# Reading a Nanobody Interface Around an Exposed Tryptophan

Our site opened on a tryptophan: a broad, greasy, aromatic side chain on a target helix, sitting where a binder could reach it. Around it lay oily strand residues, and beyond those, loops rich in acidic side chains. The target was the Pam3 cyanophage baseplate plug protein gp18, or one domain of it, from a virus that infects cyanobacteria. The binder was a nanobody, which meets its target through three loops, CDR1 to CDR3.

Nobody made or tested any of these binders; the structures are computed, and so is every effect on binding.

Target sequence: MRIEIDKNKIPYVFTFKSGSEIYLLRIKHFKTNDRIYVDIMDEDGEILLENEKLICGRPLGWFMLEDDNKNINNDFLNCYIVPLAQDNKEIPVTFENFCETVFLEYFEIEEDEEDVE

Starting nanobody: DVQLVESGGGLVQPGGSLRLSCAASGRIYFSDLMGWFRQAPGKEREFVVAIFFGIIFGDAVSLEGRFTISRDNAKNTVYLQINSLRPEDTAVYYCASAKIPRRPRVSPPEYYKYWGQGTLVTVSS

This is the structural model for those sequences.
């Protein structure tokens, strides 16, 4: 699923709904290095993630696993939010390519191995 | 449903290289966890390397960085590049995939839902 962003409004905040959860996303452009950054807040405005630089293929709030049996992700989102280039290229996310050839996508987390609906 | 088919196995001399391919007959999403496993004769199936979005998982120390995973979503294909091949790399190599987990585990085979039939790599002195 694609997160709809109006790059001409950057910097701005908008509501992002995923399942039953409501988040606030703030999109920012740092002109010094020409990079796009995101803040994520809960519906009450509390900061969950701050100044996350968009890197193609890297989920927001994700960090490297230390070994093969440990998995670490953020526990505050019910989805993965990932900047992706249309052709899967590993390119910098810049103002020029953002919302043109690089898009912010989100992916639902599946829990079908649990006894949960 | 997803079906996975490995190819590119064969006989190779020590120090050689091979590129294995894993073609999917269904839609593999960029969000899917994709892994390579191998099973040598008389041994347990062992984790080699995996990819999840742009994140690569593998035990670089024990494999000395000789194994590299990549994916081409346009071709619905995952690759395993094996360099500096050794006799102990002789095994059947399997491609596997899993749907998006809350906390992806990469090495336990039981986390992978779809498996290929395997492709044999033989490294002979």
């Amino acid at each position: 699923m694609r997160i709809e962003i109006d790059k001409n409004k950057i910097p701005y905040v908008f509501t992002f709904k995923s399942g039953s959860e409501i988040y606030l996303l703030r999109i920012k452009h740092f002109k010094t290095n020409d990079r796009i950054y995101v803040d994520i807040m809960d519906e009450d405005g509390e900061i969950l993630l701050e100044n996350e630089k968009l890197i193609c293929g890297r989920p927001l709030g994700w960090f490297m696993l230390e070994d093969d049996n440990k998995n670490i992700n953020n526990d505050f989102l019910n989805c993965y939010i990932v900047p992706l280039a249309q052709d899967n290229k590993e390119i910098p996310v810049t103002f020029e390519n953002f919302c043109e050839t690089v898009f912010l996508e989100y992916f639902e987390i599946e829990e079908d191995e649990e006894d949960v609906e | 449903d997803v079906q996975l088919v490995e190819s590119g196995g064969g006989l190779v001399q020590p120090g050689g290289s091979l590129r294995l391919s894993c073609a999917a007959s269904g839609r593999i999403y960029f969000s899917d966890l994709m892994g390579w496993f191998r099973q040598a004769p008389g041994k347990e199936r062992e984790f080699v390397v995996a990819i999840f979005f742009g994140i690569i998982f593998g035990d670089a120390v024990s494999l000395e960085g000789r194994f590299t995973i990549s994916r081409d979503n346009a071709k619905n294909t995952v690759y395993l590049q094996i360099n500096s091949l050794r006799p102990e790399d002789t095994a059947v190599y399997y491609c596997a995939s899993a749907k998006i987990p809350r906390r992806p585990r990469v090495s336990p085979p039981e986390y992978y839902k779809y498996w290929g039939q395997g492709t044999l790599v033989t490294v002979s002195s």

Numbering ran straight along each chain. The tryptophan was target W62. In the starting model, binder F52, I55 and F57 from CDR2 and P104 from CDR3 all packed against it. Binder F53 sat among target P59, Y80, V82 and F107, while binder R103 formed a salt bridge with target D75. Each variant below was compared with the working design, the best one so far.

## 1. F30I + G54S

Swapping in F30I + G54S was predicted to leave the nanobody a stronger binder of the target, so both replacements were carried forward. In CDR1, F30 had packed on target L84; I30 kept that and added N88. In CDR2, G54 already shared a backbone hydrogen bond with target G57. S54 kept it, and its side chain added another to G57's backbone. Serine's hydroxyl probably helped, but the two replacements were never separated.

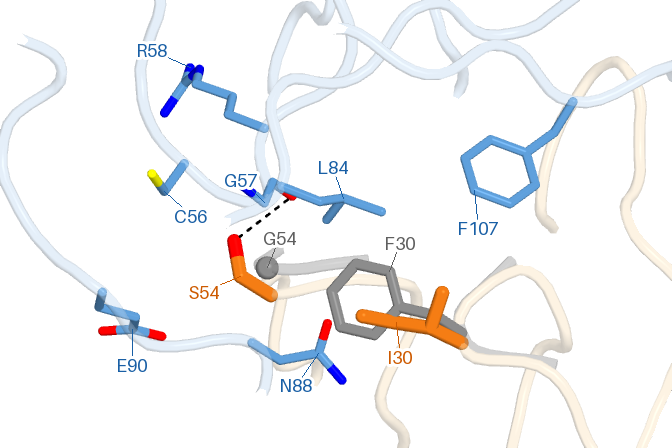
Close-up of F30I and G54S, with the old side chains gray, the new ones orange and target residues, including G57, L84 and N88, blue. Dashes in these pictures mark polar contacts in a single prediction; the discussion ignores those that don't recur across predictions.

## 2. F57H

Scoring F57H suggested roughly unchanged binding to the target, and the working design kept F57. This CDR2 residue packed on target W62 before and after the replacement. One aromatic ring had taken over from another, which may be why little changed. Nearby, binder P104 picked up packing on target L65 and E66, with no predicted benefit to show for it.

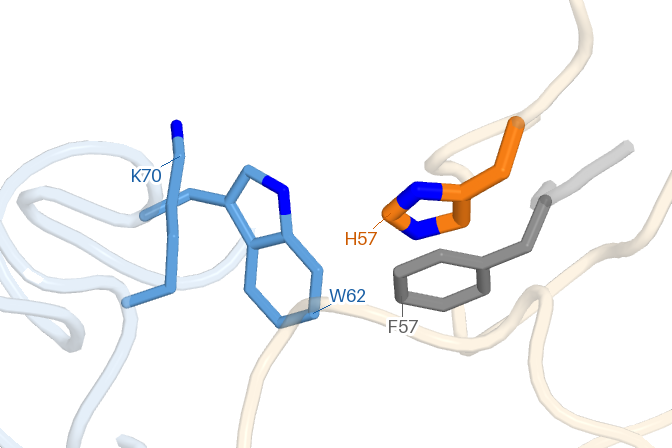
Close-up of F57H, with target W62 and K70.

## 3. I55A + S107Q

With I55A + S107Q applied, binding to the target was presumably reduced, and by a large margin; neither replacement was kept. I55, in CDR2, had packed on target W62. S107, in CDR3, had no steady contact in the working design. The model could not place the variant reliably, so there were no new contacts to read. Alanine offers much less oily surface to a tryptophan, a likely part of the problem, though S107Q may have contributed.

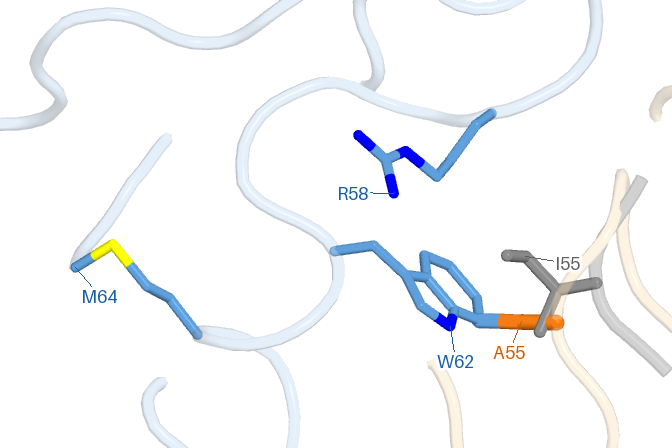
Close-up of I55A, with target R58, W62 and M64.

## 4. I100M

The I100M variant engaged the target, by prediction, about as strongly as the working design did, so I100 stayed. This CDR3 residue packed on target Y80, F107 and I109, and methionine touched the same three. Both side chains are hydrophobic and of similar bulk, which probably explains the tie.

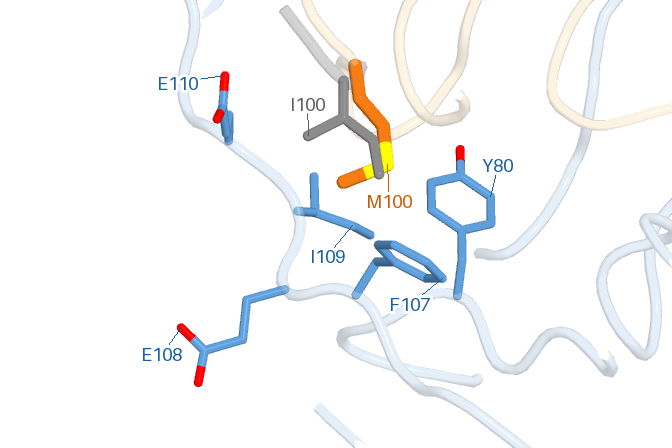
Close-up of I100M, with target Y80, F107 and I109 among the residues drawn.

## 5. F57I

Carrying F57I, the binder was predicted to form an interaction with the target that was stronger than that of the working design, and I57 was carried forward. We were back at the CDR2 position where histidine had been tried. F57 had packed on target W62 alone; I57 packed on W62, M64 and I72. Binder P104 lost its packing on W62 but gained a backbone hydrogen bond with I72. An aliphatic side chain probably suited this mixed oily patch.

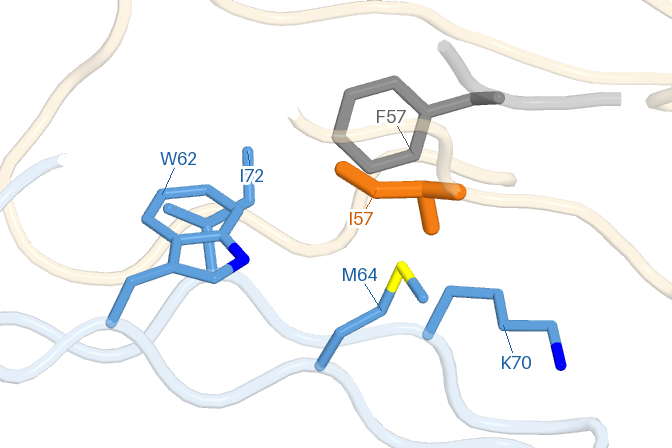
Close-up of F57I, with target W62, M64, K70 and I72.

## 6. D59S

In the D59S variant, recognition of the target was predicted to be poorer, and D59 was retained. Near the end of CDR2, neither the aspartate nor the serine made a steady target contact. Binder I100 even gained a backbone hydrogen bond with target E110. The contacts do not explain this result.

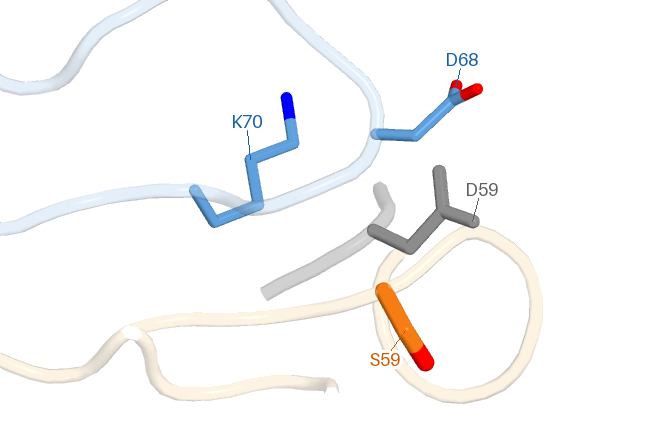
Close-up of D59S, with target D68 and K70.

## 7. F53Y

Swapping in F53Y was predicted to leave the nanobody a far weaker binder of the target, so F53 stayed. In CDR2, F53 packed on target P59, V82 and F107. With tyrosine, the model no longer settled on a dependable placement. The replacement is small on paper, one added hydroxyl, but that polar group may be poorly suited to such oily surroundings.

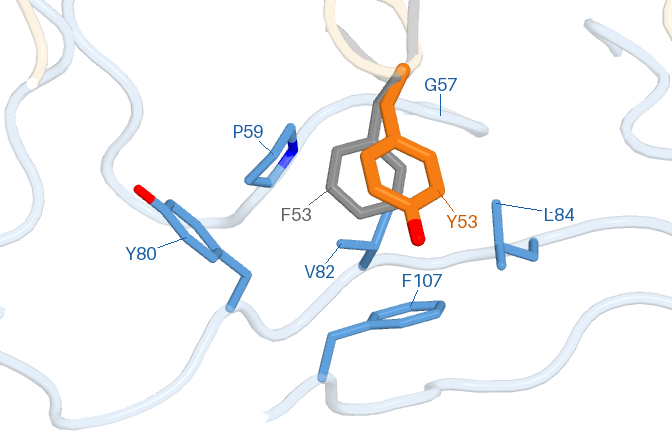
Close-up of F53Y, laid onto the earlier design's pose, with target P59, V82 and F107 among the residues drawn.

## 8. I56Q

Scoring I56Q suggested poorer binding to the target, and I56 was kept. This CDR2 isoleucine made only a glancing contact with target M64, and glutamine made no steady contact at all. Trading an oily side chain for a polar one beside a methionine may have cost something, though so slight a contact is thin evidence.

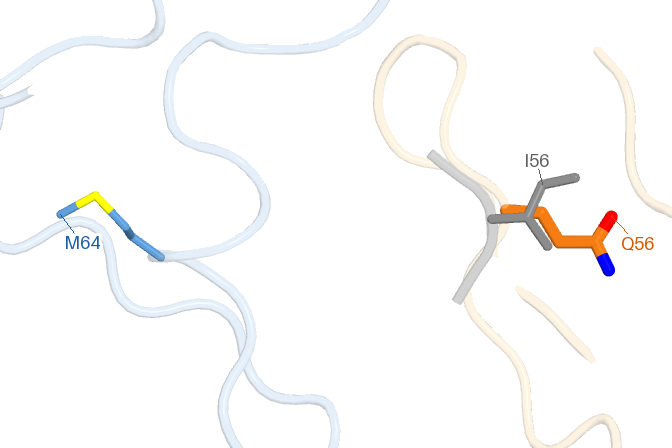
Close-up of I56Q, with target M64.

## 9. F53V + I56L

With F53V + I56L applied, binding to the target was presumably reduced, again by a large margin, and the working design was unchanged. F53 had its packing on target P59, V82 and F107; I56 had its light touch on M64. The variant gave no trustworthy placement. Valine is hydrophobic but much smaller than phenylalanine, so lost bulk at 53 is a reasonable suspicion. The pair leaves I56L's share unknown.

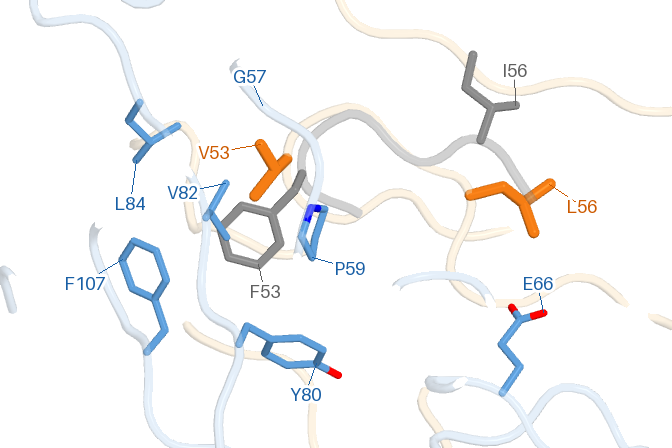
Close-up of F53V and I56L, with target P59, V82 and F107 among the residues drawn.

## 10. I30L

The I30L variant engaged the target, by prediction, far less strongly than the working design did, so I30 remained. In CDR1, I30 packed on target L84 and N88, whereas L30 packed on L84 only. Leucine has the same atoms as isoleucine, branched differently, so shape may matter here. The one lost contact seems small beside the size of the predicted drop.

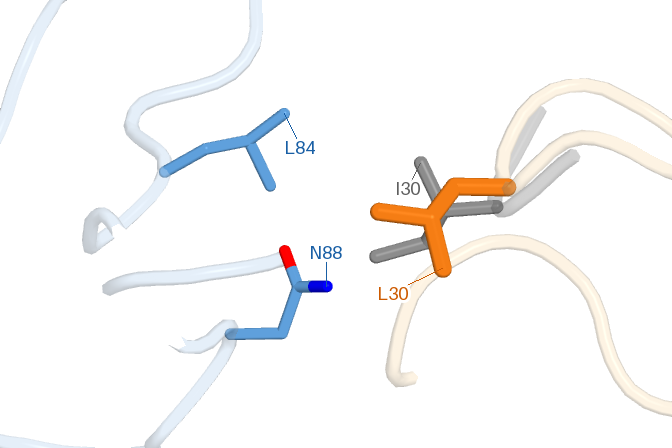
Close-up of I30L, with target L84 and N88.

## 11. I30L + I100L

Carrying I30L + I100L, the binder was predicted to form an interaction with the target that was weaker than that of the working design; both isoleucines stayed. L30 now only grazed target L84 and N88. In CDR3, I100 had packed on Y80, and L100 packed on Y80 and F107. Binder I55 also gained packing on P59. The predicted loss was smaller than with I30L alone, so I100L may have offset some of the harm.

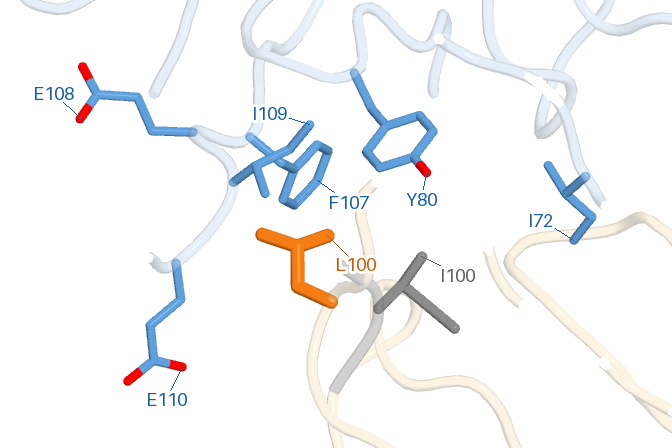
Close-up of I100L, with target Y80, F107 and I109 among the residues drawn.

## 12. F52E

In the F52E variant, recognition of the target was predicted to be far poorer, and F52 was kept. In CDR2, F52 packed on target W62 and Y80. E52 held on to Y80, even adding a hydrogen bond, but lost W62. The binder shifted, and the salt bridge from binder R103 to target D75 disappeared. A charged side chain is probably a poor partner for the tryptophan's oily face.

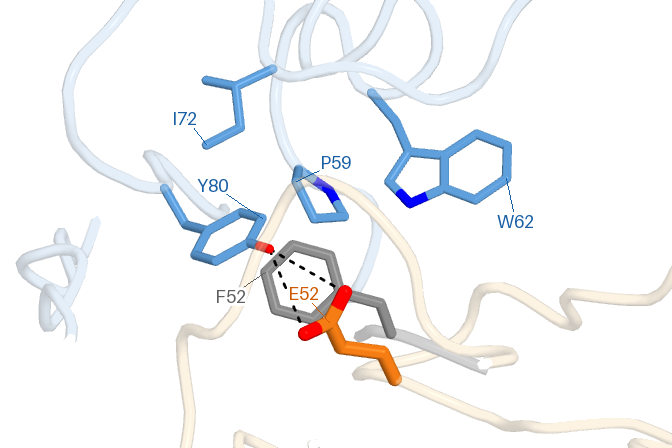
Close-up of F52E, with target P59, W62, I72 and Y80.

## 13. G58A

Swapping in G58A was predicted to leave the nanobody about as good a binder of the target, and G58 stayed. This CDR2 glycine made no steady contact; A58 just brushed target K70. Elsewhere, binder I100 gained a backbone hydrogen bond with E110, and the side chain of binder R102 gained one to the backbone of N74. Those additions brought no clear predicted gain, and the contacts do not say why.

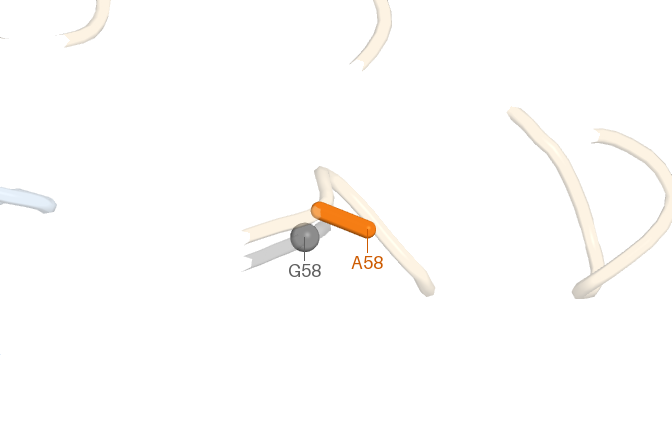
Close-up of G58A, where no target residue lies close enough to be drawn.

## 14. F52Y

Scoring F52Y suggested poorer binding to the target, so F52 stayed once more. F52 had packed on target W62 and Y80, but Y52 barely met W62. The binder shifted again, losing the R103 salt bridge with D75 and the P104 backbone hydrogen bond with I72. Even with the aromatic ring kept, the added polar hydroxyl may have been unwelcome in this oily spot.

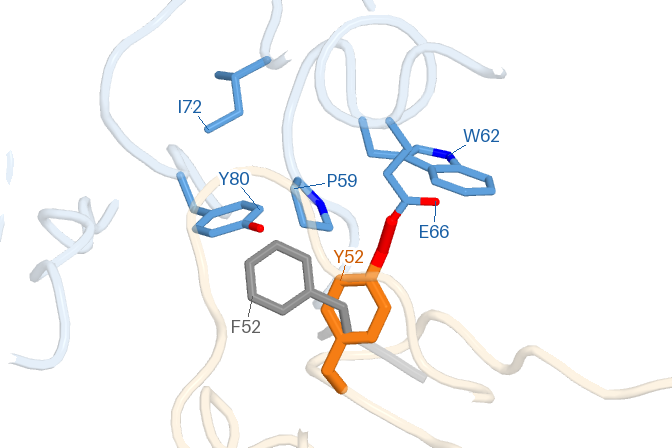
Close-up of F52Y, with target P59, W62, E66, I72 and Y80.

## 15. P104L

With P104L applied, binding to the target was presumably enhanced, and L104 was carried forward. In CDR3, P104 had a backbone hydrogen bond with target I72 and packed on it. L104 kept the hydrogen bond but not the packing. The gains came elsewhere: binder K99 formed a salt bridge with E110, I100 packed on I109, and I30 exchanged N88 for F107. The pairing of opposite charges at K99 probably helped.

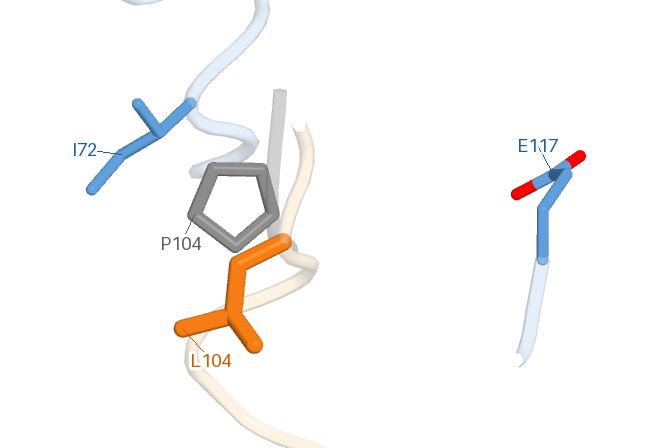
Close-up of P104L, with target I72 and E117.

## 16. I30F + V106Y

The I30F + V106Y variant engaged the target, by prediction, less strongly than the working design did, and neither replacement was kept. I30 packed on target L84 and F107; F30 kept only L84. In CDR3, V106 packed on K70 and I72 and shared a backbone hydrogen bond with K70. Y106 kept all that and added N71, plus packing and a hydrogen bond to E66. Those extra contacts do not explain the decline, and the pair cannot be untangled.

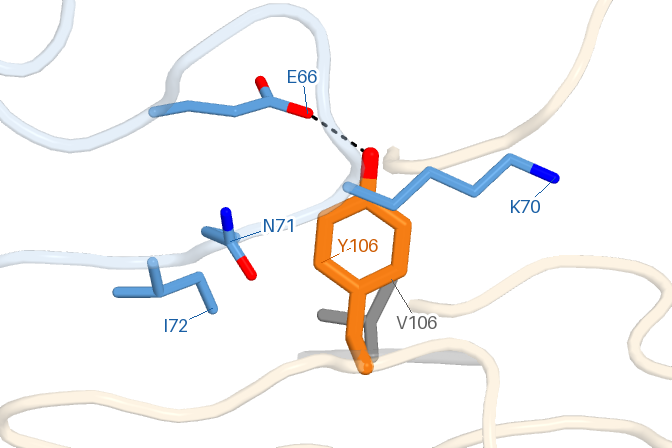
Close-up of V106Y, with target E66, K70, N71 and I72.

## 17. I30D

Carrying I30D, the binder was predicted to form an interaction with the target that was far weaker than that of the working design, so I30 stayed. D30 merely grazed target L84 and N88, and the contact with F107 was gone. The binder shifted, losing the K99 salt bridge with E110 and the packing of I57 on W62. A negative charge facing oily L84 and F107 is a likely cause.

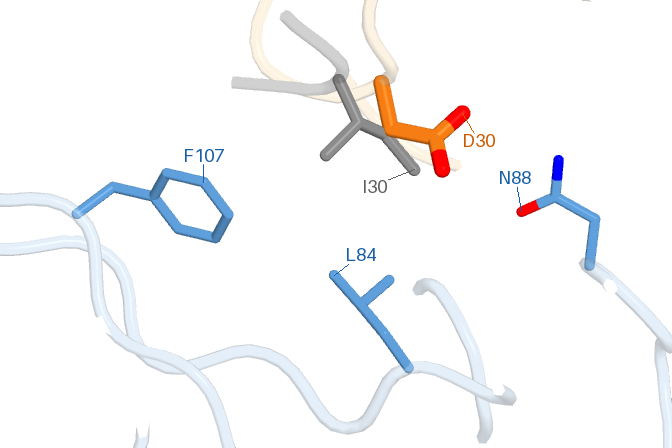
Close-up of I30D, with target L84, N88 and F107.

## 18. F53Y + Y111W

In the F53Y + Y111W variant, recognition of the target was predicted to be far poorer, and both original residues stayed. F53 packed on target P59, Y80, V82 and F107; Y111, in CDR3, only skimmed V116 and E117. The model again found no dependable placement. F53Y alone had already fared this badly, so it may account for much of the loss, though Y111W was not tested by itself.

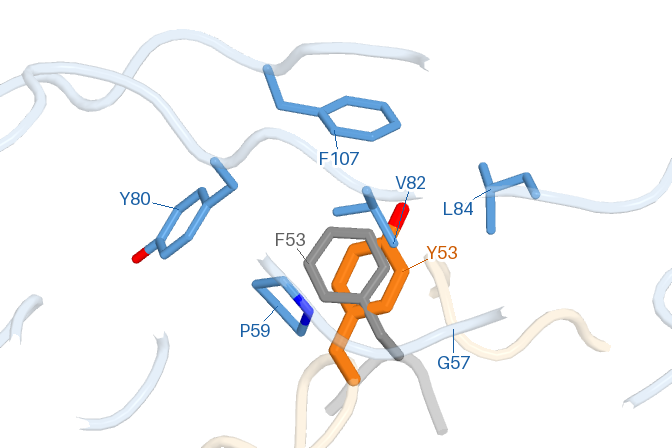
Close-up of F53Y, with target P59, Y80, V82 and F107 among the residues drawn.

## What this target wants from a binder

The overall best design was the variant from the fifteenth trial, carrying F30I, G54S, F57I and P104L. It was predicted to bind far better than the start, with moderate confidence in its modelled interface.

Final nanobody: DVQLVESGGGLVQPGGSLRLSCAASGRIYISDLMGWFRQAPGKEREFVVAIFFSIIIGDAVSLEGRFTISRDNAKNTVYLQINSLRPEDTAVYYCASAKIPRRLRVSPPEYYKYWGQGTLVTVSS

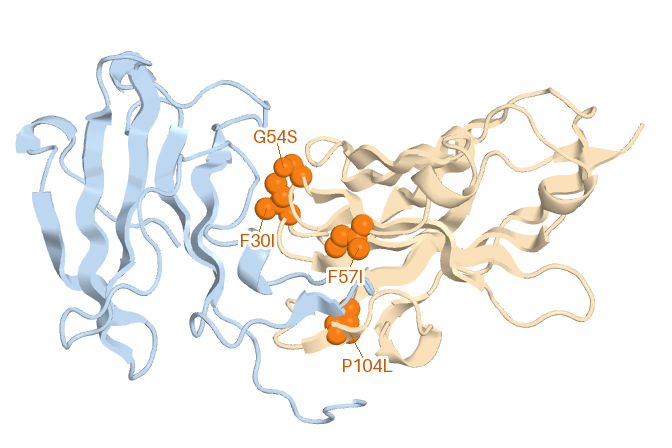
The whole final complex, with the target pale blue, the binder pale orange and the side chains that differ from the start shown as orange spheres.

The predictions favor a hydrophobic CDR2 built around W62. Position 52 wants phenylalanine: glutamate and tyrosine both fared worse. Position 53 wants it too, since tyrosine was strongly disfavored and valine failed in a pair. Isoleucine did best at 57, and a bulky oily residue looks sensible at 55, though alanine there was tried only alongside S107Q.

In CDR1, isoleucine is favored at 30, facing L84 and F107. Leucine and aspartate were predicted to be worse; phenylalanine is less settled, because it always changed together with something else. In CDR3, position 100 tolerates isoleucine or methionine, and leucine at 104 helped.

Around that core, the modelled contacts favor positive charge facing acidic residues, as with K99 to E110 and R103 to D75, and a serine at 54 that can hydrogen-bond to G57's backbone. Neither lysine nor arginine was itself varied, and the serine came in with F30I, so these remain suggestions.

What to avoid is clearer: charge or added polarity in the oily core. Counting contacts is no safe guide either, since several variants gained some without any predicted improvement.